# Mutating a nanobody against eIF5

The target is eukaryotic translation initiation factor 5 (eIF5), which helps the ribosome begin protein synthesis at a start codon. The site combines the N-terminal stretch of this segment with a helix near its other end, and mixes charged and hydrophobic side chains.

Target sequence: MSVNVNRSVSDQFYRYKMPRLIAKVEGKGNGIKTVIVNMVDVAKALNRPPTYPTKFFGCELGAQTQFDTKNDRYIVNGSHEANKLQDMLDGFIKKFVLGY

Starting nanobody: QLQLQESGPGLVKPSETLSLTCTVSGGSITSVRYSWGWIRQPPGKGLEWIGHILGPRRTKYNPSLENRVTISVDTSKNQFSLKLSSVTAADTAVYYCARAPVYEDDDDDDDFDYRGQGTLVTVSS

Backbone model:
């Protein structure tokens, strides 16, 4: 059941919102890589540079990463599922952003 | 099954502090995927957000109330709480605790996905 509150103020004051990761697997064979297409938006919601969570993914996965900041491309080598990357990001947030 | 249950005094004297606790069962308040909030409905009026907490200390409060509101978490009891100071008769309302998803869903624009039954708090001498 949907219930919405009175909105005398913008949504940014009522609750926290952030996008889920969107990841796209590109290439074939040894050139397979995973592009995190919305990493800039995700990192903005975390108030962190987009390179930080990307590098964290590389360290956790044992994979090289690439940062093309001019084109907003943040890449982890290999094929990785968005749900797995999202679970890893939740761990990053819990430890390094929220301080649990 | 996730359940939220409000508890606390139903009667509070003017100028004192309204204090409520929400006990969460069937889920964890430490999940980074959800924020936890308080809303209220004064008699004959619509729902009003009071505030949210994400993690142990990240809070957002309704600007009209922010100088009087504190929301906090007790992870050992899986509870979060509301303190609203310096109450007046205008603070009489049904108070609800609620859970709000942090991550955007494709086709759901609800402000929250679970709430408690609500508890009436009356501010009276």

Residues are numbered sequentially along each chain, not by an antibody scheme. All structures and binding outcomes here are computed predictions, not measurements. Each round mutates the parent sequence, meaning the best design so far, and is compared with it.

## Round 1: T30S/T59P/D105S/F112D

These mutations span the binder's three CDR loops. T30 in CDR1 rests on target Y100, and the backbone of T59 in CDR2 hydrogen-bonds to target Y16. In CDR3, D105 forms a salt bridge with target R20 and F112 touches target V3.

The variant comes out behind in the prediction and is dropped. The pose shifts, with S30 and D112 hydrogen-bonding to target K94 and N4 respectively, while P59 and S105 have no steady partner. Proline may distort the CDR2 backbone, but no single cause is isolated.

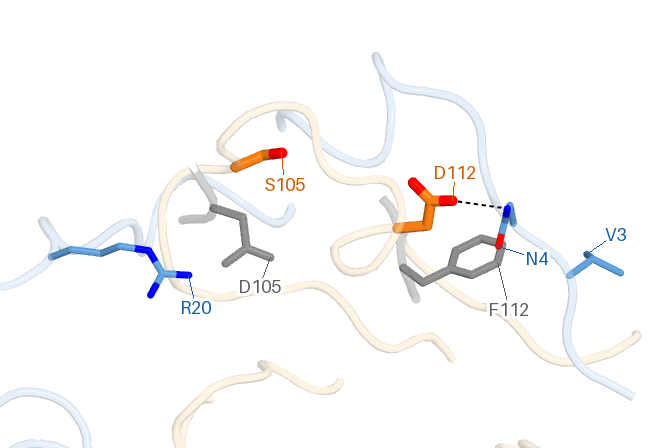
F112D and D105S near target V3, N4 and R20, with old side chains in gray, new ones in orange and target residues in blue. Each close-up shows one of several predicted models, with close polar atoms joined by dashes; the text counts only contacts that most of the models share.

## Round 2: K60H

Binder K60, in CDR2, hydrogen-bonds to the target backbone at Q12 and R15 and lies against Q12, F13 and Y16.

Histidine comes out about level, so the parent sequence stays. It only grazes target F13, suggesting that the lysine's contacts contribute little.

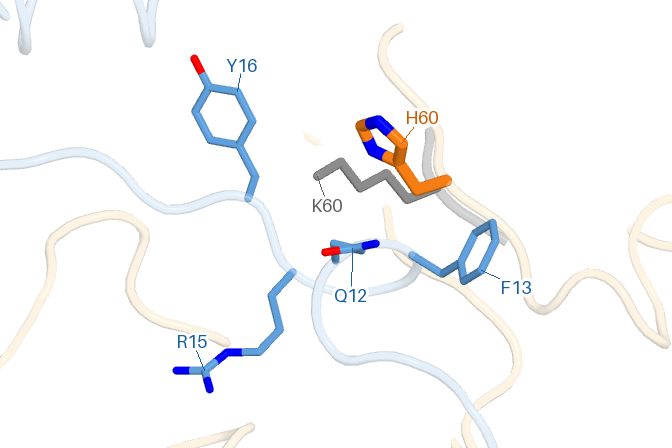
K60H beside target Q12, F13, R15 and Y16.

## Round 3: P56K/T59L/Y103F/D111E

In CDR2, P56 sits against target L98 and Y100, and T59 bonds to target Y16. In CDR3, Y103 lies along target M18, P19 and R20 and hydrogen-bonds to Q86 and D90, while binder D111 makes polar contacts with target N4, V5 and R7.

The prediction puts this set behind the parent sequence. The binder cannot be placed reliably, so there are no new contacts to explain the loss.

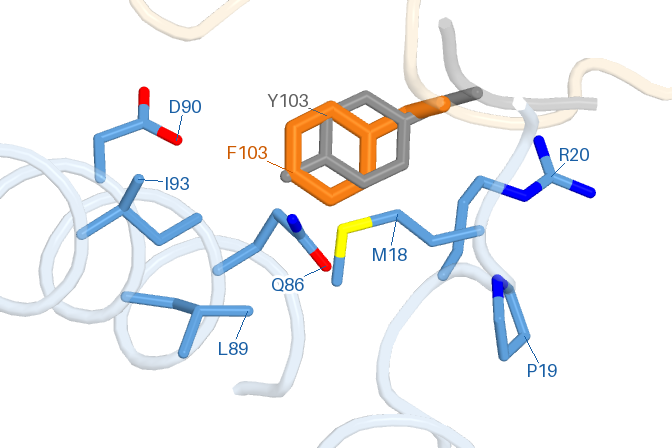
Y103F among target M18, P19, R20, Q86 and D90.

## Round 4: T30V

Binder T30, which touches target Y100, trades its hydroxyl for a methyl group.

The result is essentially a tie, and threonine stays. Valine has a similar shape and keeps the contact, so the hydroxyl appears dispensable.

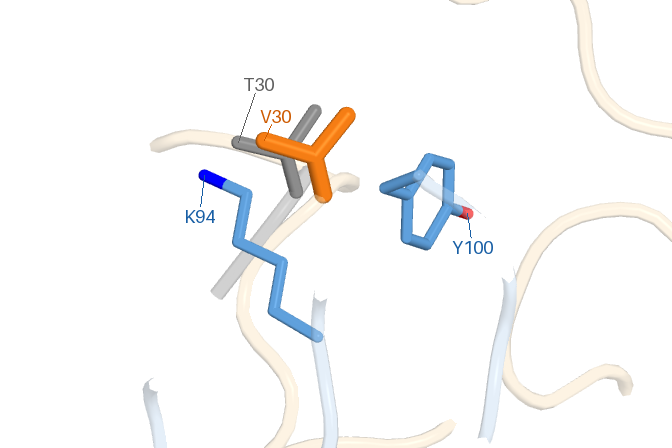
T30V next to target K94 and Y100.

## Round 5: D105S

This mutation from round 1 now appears alone, removing the binder charge that pairs with target R20.

The prediction hardly moves, and the parent sequence stands. S105 finds no lasting contact. The salt bridge is probably worth little, as often happens when water competes for both charges.

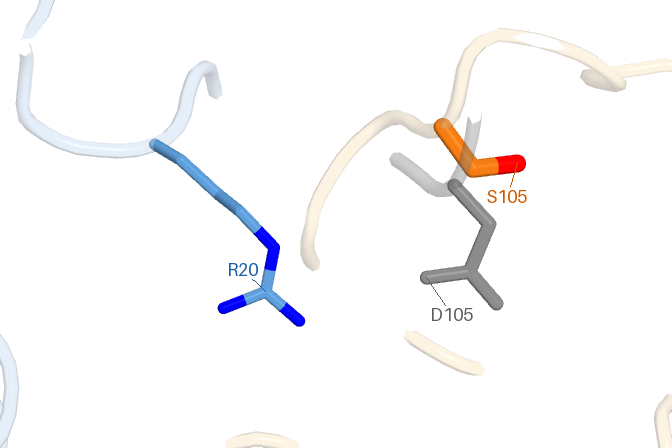
D105S opposite target R20.

## Round 6: V32F/K60Q/A100E/D111Q

V32 in CDR1 nestles against target D90, I93, K94 and L98, and A100 in CDR3 touches target R15. Binder K60 and D111 hydrogen-bond along the target's N-terminal stretch.

This combination comes out far behind, with no dependable pose. Phenylalanine might be too bulky for the valine's space, but the other mutations could equally be responsible.

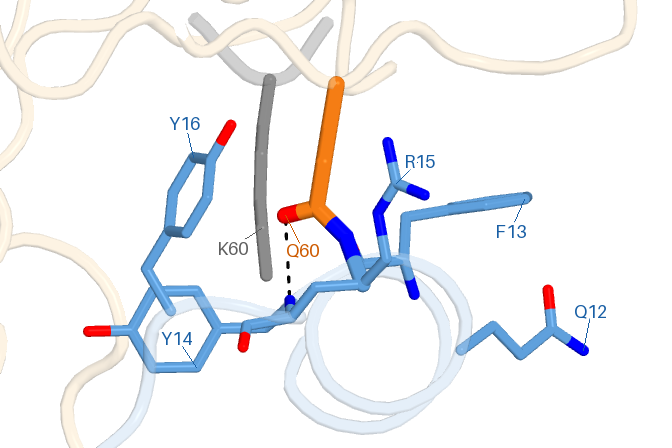
K60Q alongside target Q12 through Y16.

## Round 7: T30S

Another piece of round 1 is tried alone, as binder T30, beside target Y100, loses its methyl group.

Neither design pulls ahead, so T30 remains. Serine still touches Y100, and the position seems tolerant of small side chains. With D105S also neutral, the round 1 loss likely stems from T59P, F112D or the combination.

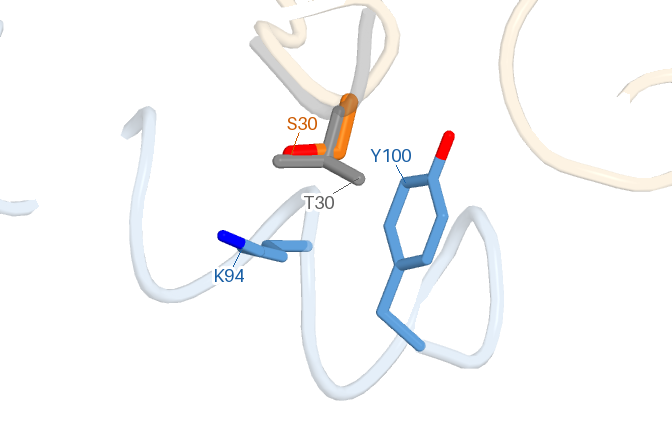
T30S near target K94 and Y100.

## Round 8: L54W

Binder L54, in CDR2, contacts target Y16 and L98. Tryptophan puts a much larger, aromatic side chain there.

It comes out far ahead in the prediction, and L54W joins the parent sequence. W54 keeps the leucine's partners and also reaches target L46 and I93. The broad ring probably fills a hydrophobic hollow that leucine only partly occupies, shielding more nonpolar surface from water.

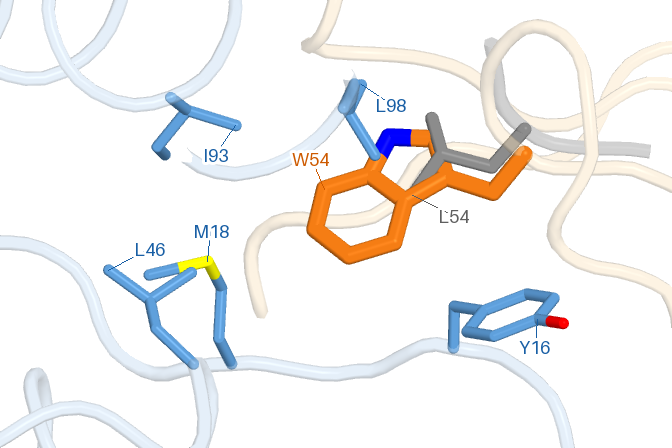
L54W among target Y16, M18, L46, I93 and L98.

## Round 9: Y103W

The next tryptophan replaces binder Y103, which now touches target M18, R20 and Q86 and hydrogen-bonds to Q86 and D90.

This design falls behind and is set aside. W103 reaches further, to target P19, V42, L89 and I93, but the tyrosine's hydrogen bonds are gone. In this version of CDR3, the extra packing apparently fails to repay that loss.

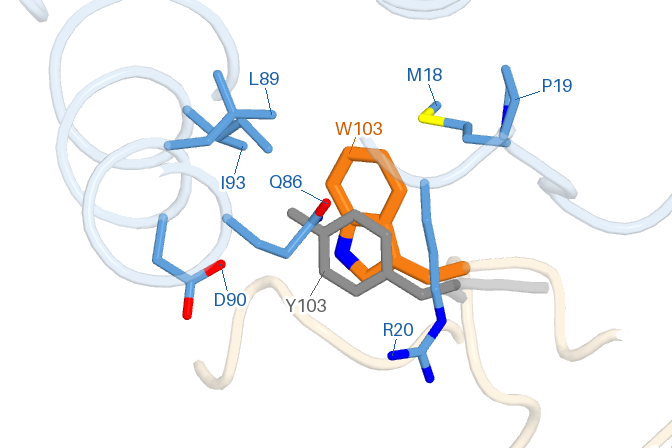
Y103W with target M18, R20, Q86, L89, D90 and I93.

## Round 10: K60H

K60H returns on the W54 background, where the binder's lysine leans on target Y14 and Y16.

The two designs finish about even, and lysine is retained. H60 keeps those neighbors and adds packing and a hydrogen bond to the backbone at target F13, with no evident benefit.

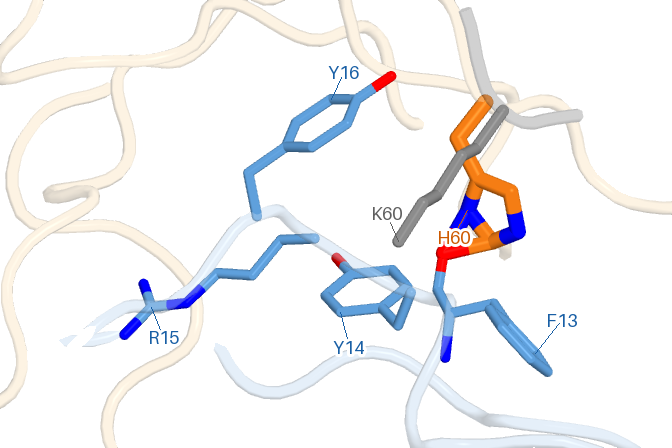
K60H by target F13 through Y16.

## Round 11: Y114H

Binder Y114, at the end of CDR3, shares a backbone hydrogen bond with target M1.

Predicted binding is about the same, leaving the parent sequence unchanged. H114 only brushes M1, so this link to the tip of the target chain seems unimportant.

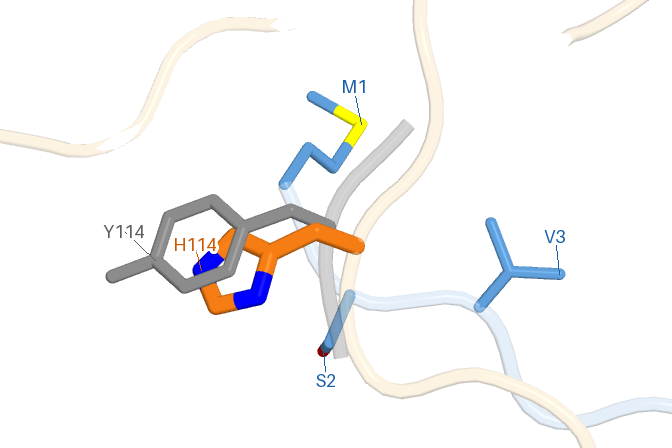
Y114H near target M1, S2 and V3.

## Round 12: S31N/P101S/D111E/F112D

S31 in CDR1 has no steady contact. In CDR3, the P101 backbone bonds to target R15, D111 to target N4, V5 and R15, and F112 pairs its backbone with target V3.

The set comes out level in the prediction and is not kept. S101 skims target R15 to K17, and the other new residues hold nothing consistently. Either the grip on the target's first residues is expendable, or gains elsewhere, such as W54 meeting target M18, offset its loss.

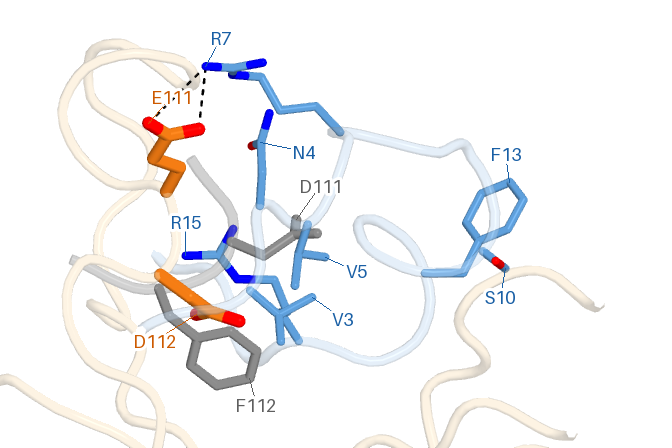
D111E and F112D with target V3, N4, V5 and R15.

## Round 13: Y114F

Binder Y114, whose backbone pairs with target M1, keeps its ring but loses its hydroxyl.

The comparison is a draw, and the parent sequence carries on. F114 has no stable target contact, which again suggests that the bond to M1 adds little.

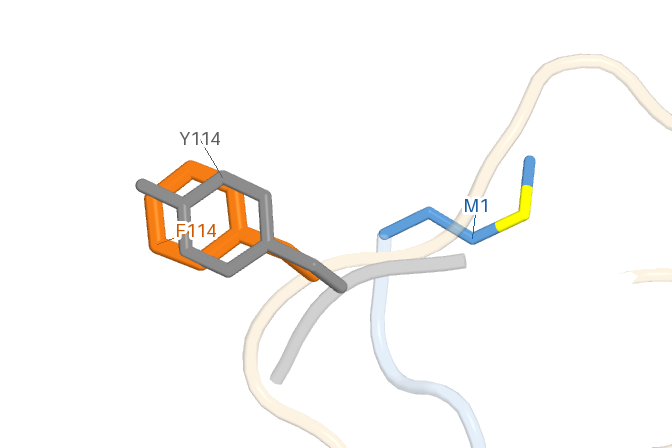
Y114F beside target M1.

## Round 14: P101N/Y103W/F112D/Y114H

All of these lie in CDR3. Binder P101, F112 and Y114 make backbone hydrogen bonds to target R15, V3 and M1 respectively, while Y103 bonds to target Q86 and D90.

Together they come out ahead, and all four enter the parent sequence. The pose shifts: W103 lies against target M18, P19, R20, L89 and I93, the N101 backbone bonds to target K17, and D112 bonds to target S10. H114 has no regular partner.

Y103W alone loses in round 9, so context matters. Replacing the proline and releasing the target's first residues may let the loop settle around the larger ring, though no one mutation can take the credit.

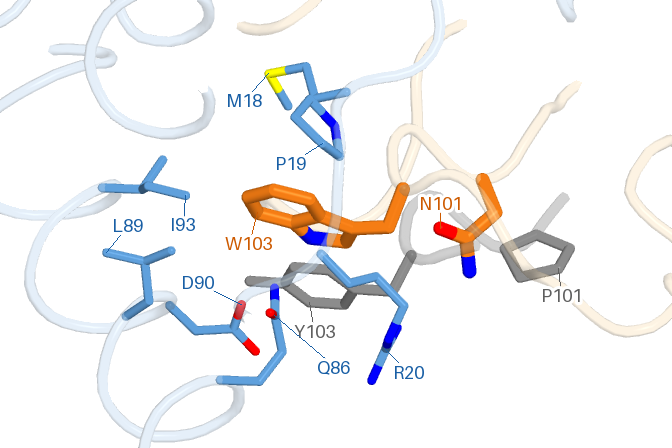
Y103W and P101N with target M18, P19, R20, L89 and I93.

## Round 15: S35M

Binder S35, in CDR1, scarcely reaches target F13. Methionine is longer, flexible and nonpolar.

The prediction places the mutant ahead, and S35M is carried forward. M35 presses against target F13 and Y16, and the pose shifts again, bringing the binder's framework residues I39 and L47 onto target Q12. Methionine likely gives the aromatic rings a hydrophobic surface that serine cannot offer.

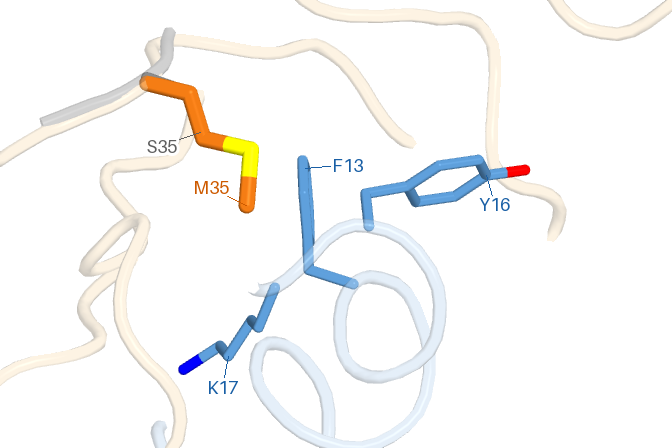
S35M next to target F13, Y16 and K17.

## Round 16: W103M

Binder W103 now spans target M18, P19, R20, V42, Q86, L89 and I93. The mutation exchanges its rigid rings for a slender chain.

Methionine comes out far behind, so tryptophan stays. M103 retains only target M18, R20 and Q86, and the framework contacts with target Q12 disappear. Hydrophobic character alone seems insufficient here, and this pose probably needs a broad ring.

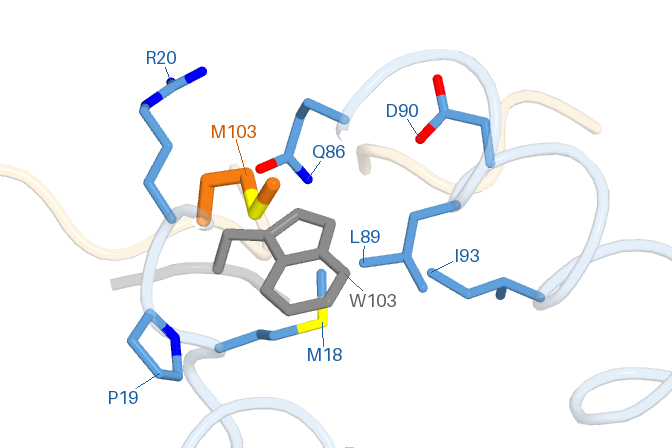
W103M among target M18, R20, Q86, L89 and I93.

## Round 17: V32I/R33Y/D113N/H114F

In CDR1, V32 fits against target D90, I93, K94, L98 and Y100, and R33 forms salt bridges with target D87 and D90. In CDR3, D113 contacts target V9 and S10 and pairs with K17, while binder H114 grazes target N6 and V9.

The variant lands far behind in the prediction and is discarded. I32 keeps only target D90 and L98, Y33 hydrogen-bonds to target D90, N113 makes glancing contacts, and F114 touches target S2. Lost salt bridges and a poorer fit at binder position 32 are plausible causes, but their shares cannot be separated.

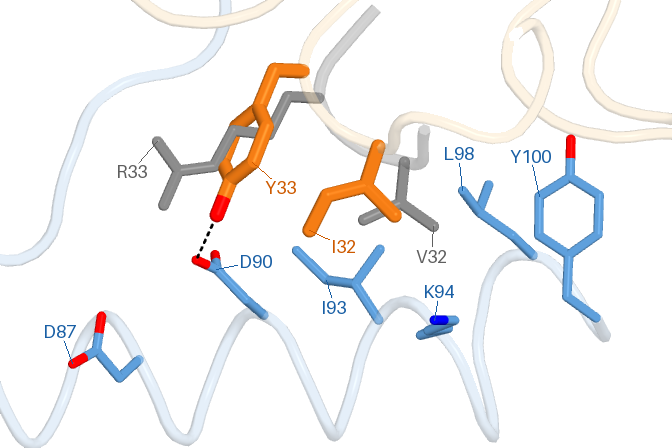
V32I and R33Y facing target D87, D90, I93, K94 and L98.

## The final design: S35M/L54W/P101N/Y103W/F112D/Y114H

The best design is the one from round 15. It comes out far ahead of the starting nanobody in the prediction, with a confidently modelled interface.

Final sequence: QLQLQESGPGLVKPSETLSLTCTVSGGSITSVRYMWGWIRQPPGKGLEWIGHIWGPRRTKYNPSLENRVTISVDTSKNQFSLKLSSVTAADTAVYYCARANVWEDDDDDDDDDHRGQGTLVTVSS

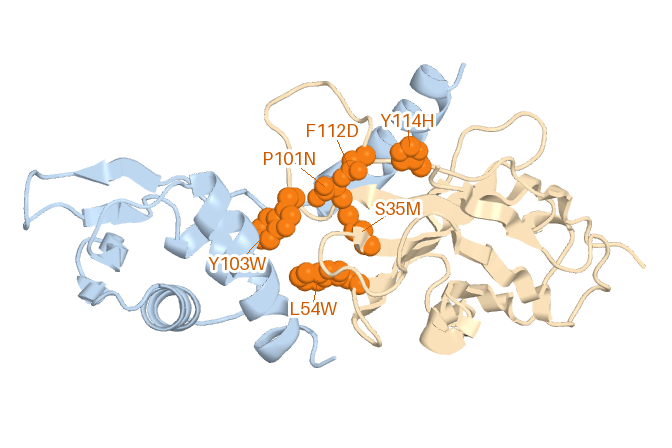
The final complex, with the target in pale blue, the binder in pale orange and the mutated side chains as orange spheres.

## What this target wants from a binder

The predictions favor large hydrophobic side chains at three binder positions, each supported by a single-mutation comparison. Tryptophan at 54 covers target M18, L46, I93, V97 and L98. Methionine at 35 meets target F13 and Y16. Tryptophan at 103 reaches from the target's M18 to R20 loop across to L89 and I93. It far outperforms methionine, but improves on the tyrosine design only alongside other CDR3 mutations.

Around this core, the favored design keeps a compact V32 against the target helix, a positive R33 facing target D87 and D90, and a negative D113 near target K17. The evidence for these is weaker because they change only in groups. By contrast, the single mutations tried at binder positions 30, 60, 105 and 114 make little predicted difference, even when a hydrogen bond or salt bridge is lost.

The predictions argue against smaller side chains at binder positions 35, 54 and 103. More tentatively, they discourage enlarging V32, replacing T59 or neutralizing R33 and D113, changes seen only in combinations that come out behind.